Scientist: The target is the protein with UniProt accession O13629. Its site is largely helical, mixing hydrophobic and charged side chains.

Target sequence: MLEAVTNPKSSLATFSKQLNGLLQAKVVVCKSVNPYFNLALENYLYENSTAKHCLLLYTNSPSVIIGRNQNPWVEANVKLCRDNFVNIIRRKSGGGTVFHDFGNLNYSVLMNREEFSHTENASIMIQALRNLGVHARLNQRHDIVLAQSQRKISGSAYKISRNRCYHHGTMLLNSDLEGVREYLRSPSTGILSKGVSSTRSPVSNTKLLKAEFIKQVISCFLLHKSHSTTTKPLSKPRASSKRLYDIEPKSVITLEQNDLLGVPSILKAVNELQSWEWTFGQTPSFKQHLESTELSVSMDISVVHGRLEKVIFSTPNATLEHELSSIPWTGLCYESGFANTFLISGIHSKEAISILKWISDSI

Starting minibinder: DPEEKAWELAEKAFELLRKGDFDEAVRMLQDAIQTARDIGDKEMQAVALSALGLAYERLGDLQRAMDYLEQAIRVAEQTNDERLIELIKYALEWVKKEQ

The predicted pose of the binder on its target:
Amino acid sequence: MLEAVTNPKSSLATFSKQLNGLLQAKVVVCKSVNPYFNLALENYLYENSTAKHCLLLYTNSPSVIIGRNQNPWVEANVKLCRDNFVNIIRRKSGGGTVFHDFGNLNYSVLMNREEFSHTENASIMIQALRNLGVHARLNQRHDIVLAQSQRKISGSAYKISRNRCYHHGTMLLNSDLEGVREYLRSPSTGILSKGVSSTRSPVSNTKLLKAEFIKQVISCFLLHKSHSTTTKPLSKPRASSKRLYDIEPKSVITLEQNDLLGVPSILKAVNELQSWEWTFGQTPSFKQHLESTELSVSMDISVVHGRLEKVIFSTPNATLEHELSSIPWTGLCYESGFANTFLISGIHSKEAISILKWISDSI
Amino acid sequence: DPEEKAWELAEKAFELLRKGDFDEAVRMLQDAIQTARDIGDKEMQAVALSALGLAYERLGDLQRAMDYLEQAIRVAEQTNDERLIELIKYALEWVKKEQ
């Protein structure tokens, strides 16, 4: 733990051996609930793992994960997330918005491109579910659904490049399905955005214990991949699935965030994912139109890289319009309550104060 | 002039806060608050405390945000600036709103 401080050479040799073991592992179970670390780790294994197939399992603390080209102010209630310690994270891949919490398990299978199959990993998950008494099937959209209710319990996505790919998804075990609706319901009005929109499906929990599901997934994964050189279907050894996990214990690594503090590329990726400039600043440019009939004013906002680019007021009162336009709007972060600092830090007419309050209540 | 420098520091801190430079804004506001105490400028002290409260709201620390805004109100009530008192009270109620 503090060995590197007292004996750097010994700690470096131990760390290098642990890192080499990680890059050869067939299964990595990550204990961190830090979504920034877990997403950075997935990309690190995707780029550097030498295993033919690598299964990564992790859980995130409550998080809204948006796609590369999405608008977080359209896809989520940003202030509600912040006020309830729900992370908002822009991932590096495209696609729609998802919610993660302690009640779901994330799985990622990393492989060479020639090994890609959109149904193979789903069949592994379905077998693990069946071994635990959950009857599920793959639907035409490649979601895993409960056989009786047809409600979605697992969705997935793919990242495919020239040489590597991963198939990752979520398995809903005991997630807060009611909370998902509130965090993903944007309060914003008047936004004109070119960002990618999300598509939502009815969902359900499997109610499985996470530890038992992890054991079954690992067992089914290792059995399936040990037979991958043949076309034979896996046998039905439900009573022996735990035994297969026990056969290959050295190829399964349990990882904590502190084990990788010395990996510069992971630290760099975590810092980038945590930055405001990545999550909010990479938002495609958008516009917003707001009106108040009570105050006889409209406001048009242009937002570039998450910051106000241009703000135009329209009101019959030309003196008021000039006063509002003299406020230095350009460059300010687009977020709830940004007008409050102008209320306190200046002398404004009563009419301008009313409009600044209206802005604070509307954005 | 110490009083003029203190107000310039507060105005710079508001600019940083609006542009999202919260750590630097907080440090600058702490200096502004101490300067205001040293010279007896209650209006500046209330304004700087209010800005610090808004900075913590932006950082997601609602308890500190409310604590600093409440401190700002108490200081502002010593100034007879009724407009400042009302605006700080508005900011506190805005911070207290649930989404």
């Amino acid at each position: 733990m503090l060995e590197a401080v007292t004996n750097p050479k010994s700690s470096l040799a131990t760390f290098s051996k642990q890192l080499n073991g990680l890059l050869q592992a067939k299964v990595v179970v990550c204990k961190s609930v830090n979504p920034y670390f877990n997403l950075a780790l997935e990309n690190y294994l995707y780029e550097n793992s030498t295993a033919k197939h690598c299964l990564l399992l992790y859980t995130n603390s409550p998080s809204v994960i948006i796609g590369r080209n999405q608008n977080p102010w359209v896809e989520a209630n940003v202030k509600l997330c912040r006020d309830n310690f729900v992370n908002i994270i822009r991932r590096k891949s495209g696609g729609g918005t998802v919610f993660h919490d302690f009640g779901n398990l994330n799985y990622s299978v990393l492989m060479n491109r020639e090994e890609f199959s959109h149904t193979e990993n789903a069949s592994i998950m379905i077998q693990a579910l069946r071994n635990l008494g959950v009857h599920a099937r793959l639907n035409q959209r490649h979601d895993i659904v409960l056989a009786q209710s047809q409600r979605k319990i697992s969705g997935s996505a793919y990242k495919i490049s020239r040489n590597r790919c991963y198939h990752h998804g979520t398995m809903l075990l005991n997630s807060d399905l009611e909370g998902v609706r509130e965090y993903l319901r944007s309060p914003s009005t008047g936004i004109l955005s070119k960002g990618v929109s999300s598509t939502r499906s009815p969902v359900s929990n499997t109610k499985l214990l996470k530890a038992e599901f992890i054991k079954q997934v690992i067992s089914c994964f290792l059995l399936h991949k040990s037979h991958s050189t043949t076309t034979k279907p896996l046998s039905k050894p439900r009573a022996s699935s735990k035994r297969l996990y026990d056969i290959e214990p050295k190829s399964v690594i349990t990882l904590e965030q502190n084990d990788l503090l010395g990996v510069p590329s992971i630290l760099k990726a975590v810092n980038e994912l945590q930055s405001w400039e990545w999550t909010f600043g990479q938002t495609p440019s958008f516009k917003q139109h707001l009106e108040s009939t009570e105050l006889s004013v409209s406001m048009d906002i242009s937002v570039v890289h998450g910051r106000l680019e241009k703000v135009i007021f329209s009101t019959p009162n030309a003196t008021l319009e000039h006063e509002l336009s003299s406020i230095p709007w350009t460059g300010l972060c687009y977020e709830s309550g940004f007008a409050n600092t102008f209320l306190i830090s200046g002398i404004h007419s009563k009419e301008a104060i009313s409009i600044l309050k209206w802005i604070s209540d509307s954005i | 002039d110490p009083e003029e420098k203190a107000w310039e520091l507060a105005e710079k801190a508001f600019e940083l806060l609006r542009k999202g430079d919260f750590d630097e804004a907080v440090r600058m506001l702490q200096d502004a608050i101490q300067t205001a105490r040293d010279i007896g400028d209650k209006e500046m002290q209330a304004v700087a405390l209010s800005a610090l409260g808004l900075a913590y709201e932006r950082l997601g620390d609602l308890q500190r945000a409310m604590d600093y805004l409440e401190q700002a109100i108490r200081v502002a009530e010593q100034t007879n600036d009724e407009r400042l008192i009302e605006l700080i009270k508005y900011a506190l109620e805005w911070v207290k709103k649930e989404q």

Colleague: None of these binders has been made or assayed; structures and binding effects alike are predictions.

Scientist: Take F to Q at binder position 14, E to Y at 57 and R to S at 83. On the target, F14 touches T341 and S345, E57 forms salt bridges with K79 and R82, and R83 hydrogen-bonds to H348's backbone. Could this weaken binding?

Colleague: Yes, it likely weakens it greatly, and no reliable pose emerges. Lost packing and charge pairing could both contribute.

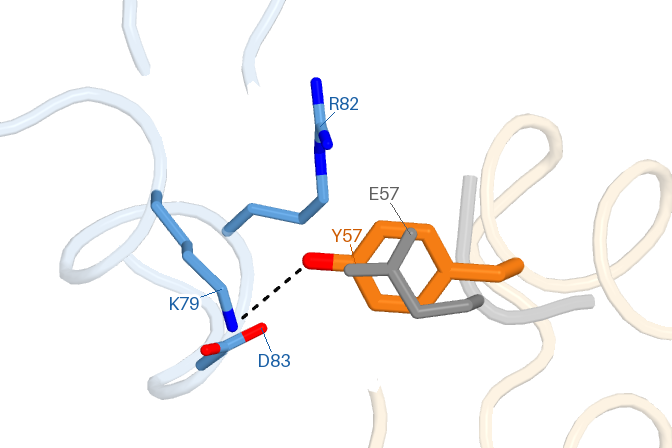
E to Y at position 57, old side chain gray and new orange, with target K79, R82 and D83 in blue. The close-ups each come from a single predicted structure, whose polar contacts are dashed; a bond that most other predictions lack is treated as absent in the text.

Scientist: Rate W to L at position 7, E to Y at 11 and R to W at 83. Only R83 has a steady contact, with target H348.

Colleague: Predicted to hurt. Y11 grazes target I347, W83 rests against target K350 and I353, and binder R18 loses its hydrogen bond to target S345. The added packing may not repay the lost bonds.

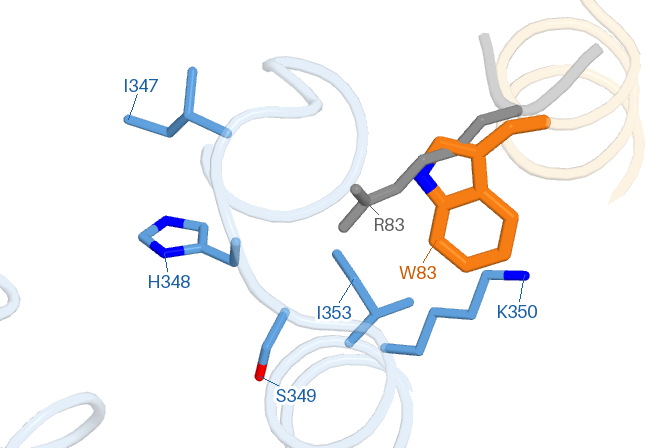
R to W at position 83, with target H348, K350 and I353.

Scientist: Would R to Y at position 83 alone, replacing that same H348 partner, be worth keeping?

Colleague: No, predicted binding declines. Y83 meets target I353 but drops the backbone bond, suggesting that flexible arginine suits this spot better than a ring.

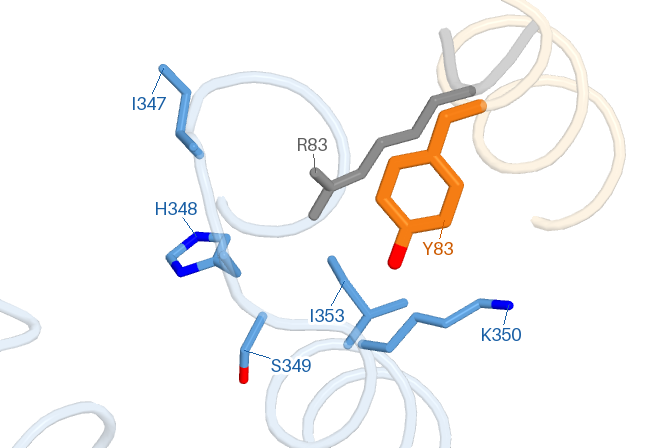
R to Y at position 83, with target H348 and I353.

Scientist: Binder L17 touches target T341. Could L to W at position 17 weaken the interaction?

Colleague: Yes, it likely does. W17 still touches T341, but binder F14 no longer does, and binder R18 loses hydrogen bonds to the target backbone at C333 and T341. The bulky ring probably displaces its neighbours.

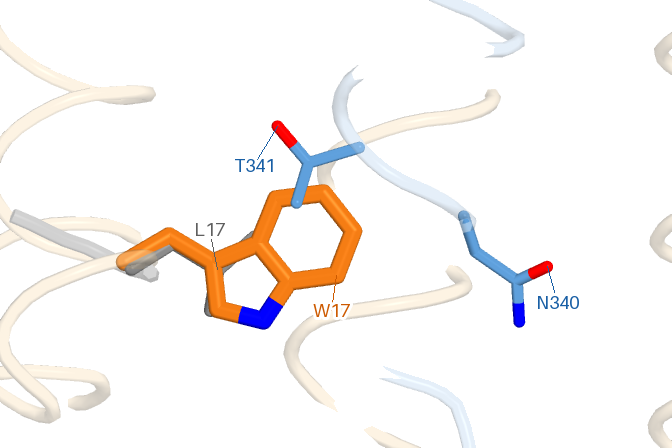
L to W at position 17, with target N340 and T341.

Scientist: How would you rate S to L at position 50 with L to F at 87? The originals touch target I344 and L343, respectively.

Colleague: The pair is predicted to hurt badly, leaving no dependable pose. Both side chains grow, so crowding is plausible.

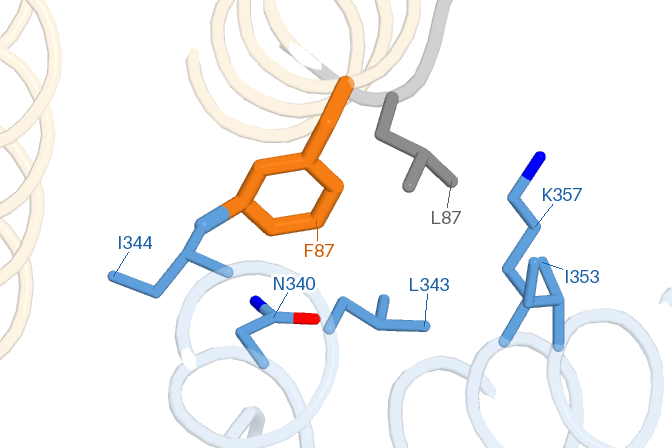
L to F at position 87, with target L343, I344 and I353.

Scientist: Would E to Y at position 11 and A to L at 91 be worth adopting? Neither original steadily touches the target.

Colleague: Yes, predicted binding improves, making this variant the current lead. L91 nestles against target N340 and I344, and binder F14 also reaches I344. Y11 makes no steady contact, so leucine filling a gap is the likelier explanation, though it isn't isolated.

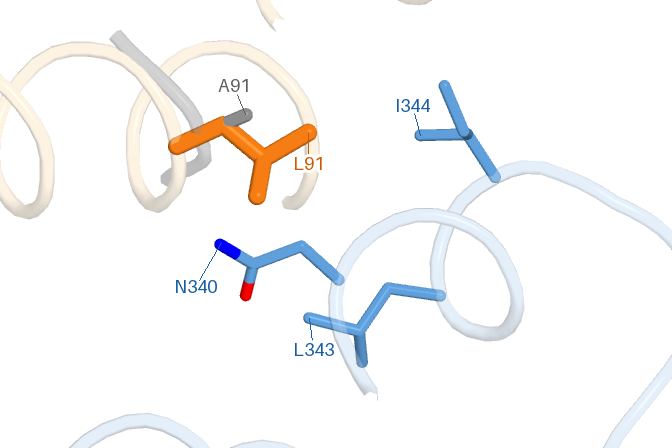
A to L at position 91, with target N340, L343 and I344.

Scientist: Consider Y to E at position 11, L to F at 17 and L to A at 91. Y11 lacks a partner, L17 touches target T341, and L91 target N340 and I344. Could binding weaken?

Colleague: Yes, probably by a lot. F17 keeps the T341 contact while binder F14 and L54 lose theirs, and A91 only brushes I344. Crowding at 17 may compound a reopened gap.

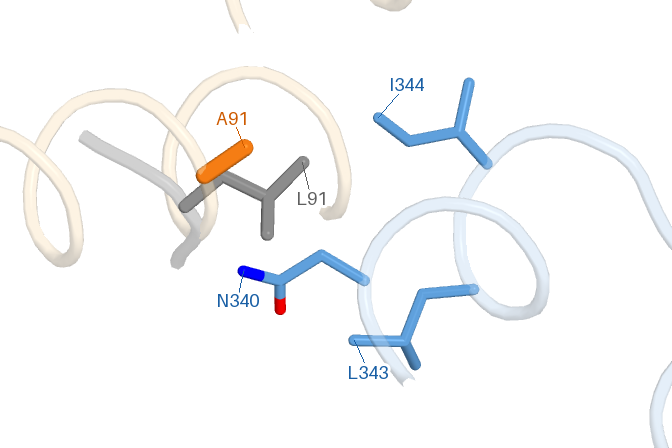
L to A at position 91, with target N340, L343 and I344.

Scientist: Rate the same reversions at 11 and 91 with R to W at position 58, where arginine forms a salt bridge with target E335.

Colleague: Expected to hurt severely, with no trustworthy pose. Losing both the charge pair and the leucine packing may be responsible.

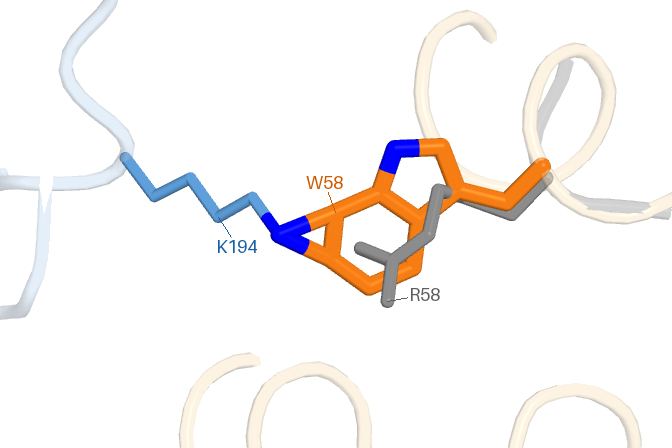
R to W at position 58, with the old binder laid onto the new pose and target K194 shown.

Scientist: Take R to L at position 18, R to H at 83, L to Y at 87 and Y to W at 90. On the target, R18 hydrogen-bonds to C333, T341 and S345, R83 currently touches I353, L87 touches L343, and Y90 bonds to K357 and D361. Worth keeping?

Colleague: No, modelled binding falls sharply. L18 retains packing on target L332, T341 and F342 but no hydrogen bonds, and H83 loses steady contact. Y87 shifts to target I353, while W90 covers target L343, K357 and S360. Lost polar contacts may matter, but no single change can be blamed.

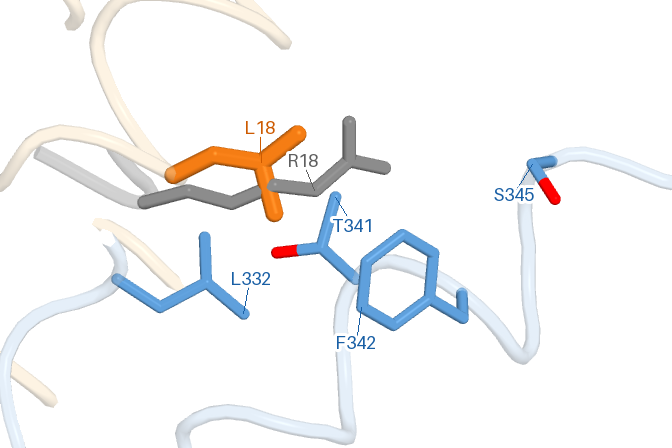
R to L at position 18, with target L332, T341, F342 and S345.

Scientist: Now W to R at position 7, A to L at 10, Y to E at 11, L to M at 17 and L to V at 91. Only L17 and L91 have steady contacts, at target T341, N340 and I344. Could this weaken binding?

Colleague: Unlikely; it should strengthen it slightly, and this becomes the current lead. M17 and V91 touch only lightly, while binder S50 and L54 gain contact with target I344. The helices may settle differently, but binder R18 loses hydrogen bonds, so the contacts don't clearly explain the gain.

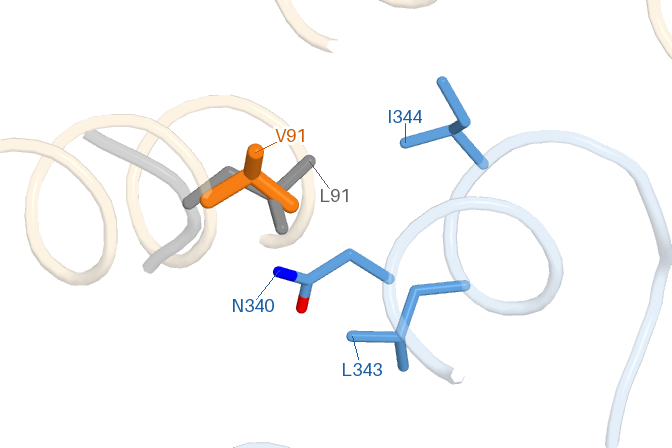
L to V at position 91, with target N340, L343 and I344.

Scientist: Rate S to A at position 50, L to F at 84 and V to L at 91. S50 touches target I344, L84 has no steady partner, and V91 skims target N340, L343 and I344.

Colleague: About neutral in the prediction, so the current lead stays. A50 and F84 contact I344, and L91 contacts N340. Binder L62 leaves target D83, perhaps offsetting the extra packing.

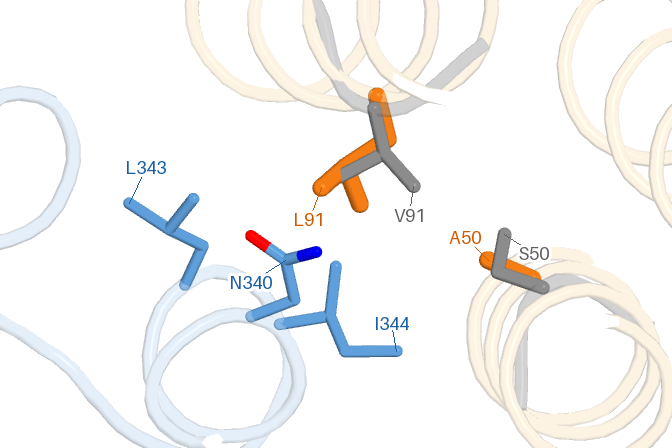
V to L at position 91 and S to A at 50, with target N340, L343 and I344.

Scientist: Would R to H at position 58 and Y to W at 90 be worth keeping? R58 pairs with target E335 but sits near positive target R82. Y90 lies against target L343 and bonds to K357 and D361.

Colleague: Yes, predicted binding improves slightly, and both join the current lead. H58 hydrogen-bonds to E335 and, through its backbone, to R82. W90 loses tyrosine's bonds but spreads across target L343, K357, S360 and D361. Less repulsion and broader packing could each help.

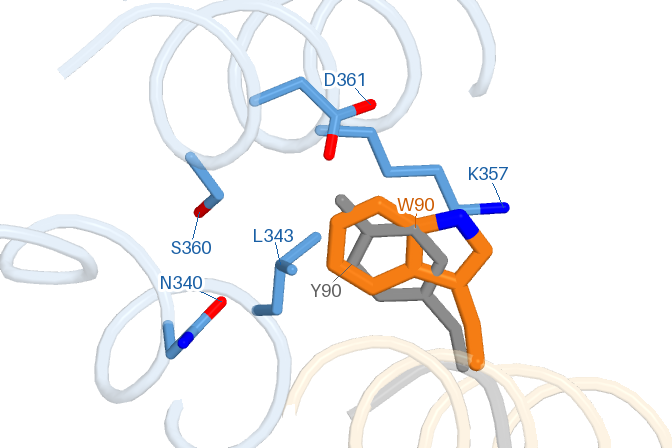
Y to W at position 90, with target L343, K357, S360 and D361.

Scientist: Could W to L at position 90, on that same patch, weaken the interaction?

Colleague: Yes, a large loss is expected. Of those partners, L90 keeps only target K357. This lone change suggests the patch needs a broad ring.

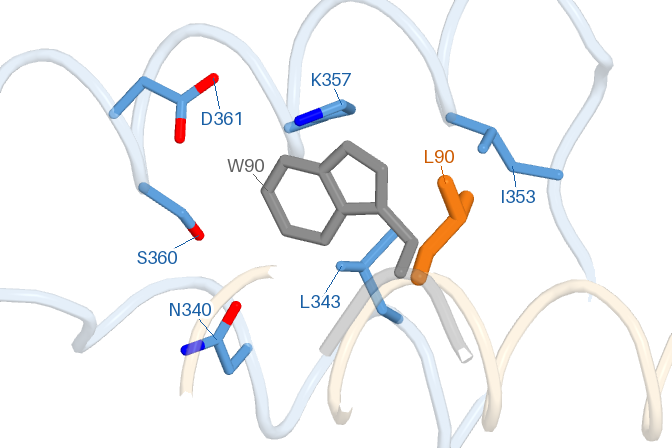
W to L at position 90, with target L343, K357, S360 and D361.

Scientist: Rate L to S at position 54 with W to R at 94. L54 touches target N340, T341 and I344. W94 lies against target S336, G337, N340 and S360, bonding to S360's backbone.

Colleague: Predicted to hurt greatly, with no convincing pose. Both swap hydrophobic packing for polar side chains, which are probably costly to bury.

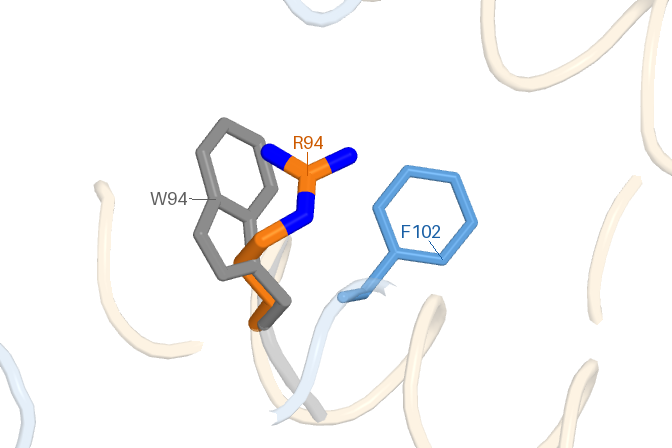
W to R at position 94, with the old binder laid onto the new pose and target F102 shown.

Scientist: Which variant is best overall?

Colleague: The current lead, with predicted binding far better than the start. It carries R7, L10, M17, H58, W90 and V91.

Final sequence: DPEEKARELLEKAFELMRKGDFDEAVRMLQDAIQTARDIGDKEMQAVALSALGLAYEHLGDLQRAMDYLEQAIRVAEQTNDERLIELIKWVLEWVKKEQ

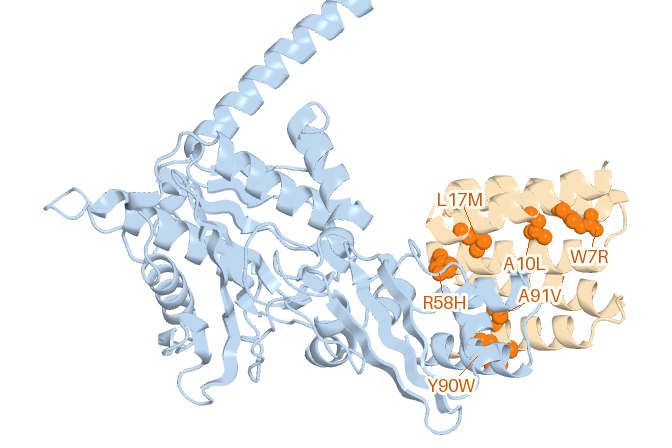
The final complex, target pale blue and binder pale orange, with side chains that differ from the start as orange spheres.

Scientist: What does this target want from a binder?

Colleague: The predictions favor hydrophobic packing from binder F14, L54 and L87 around target T341, L343 and I344, plus broad aromatics at 90 and 94, with the clearest evidence at 90. They favor valine or leucine over alanine at 91, though that position never changes alone.

Around this core, they favor keeping binder R18 and R83, E57 opposite target K79 and R82, K97 opposite target D361, and histidine or arginine at 58 facing target E335. They argue against aromatics at 17 or 83, leucine at 90, enlarging 50 and 87 together, and making 54 and 94 polar together.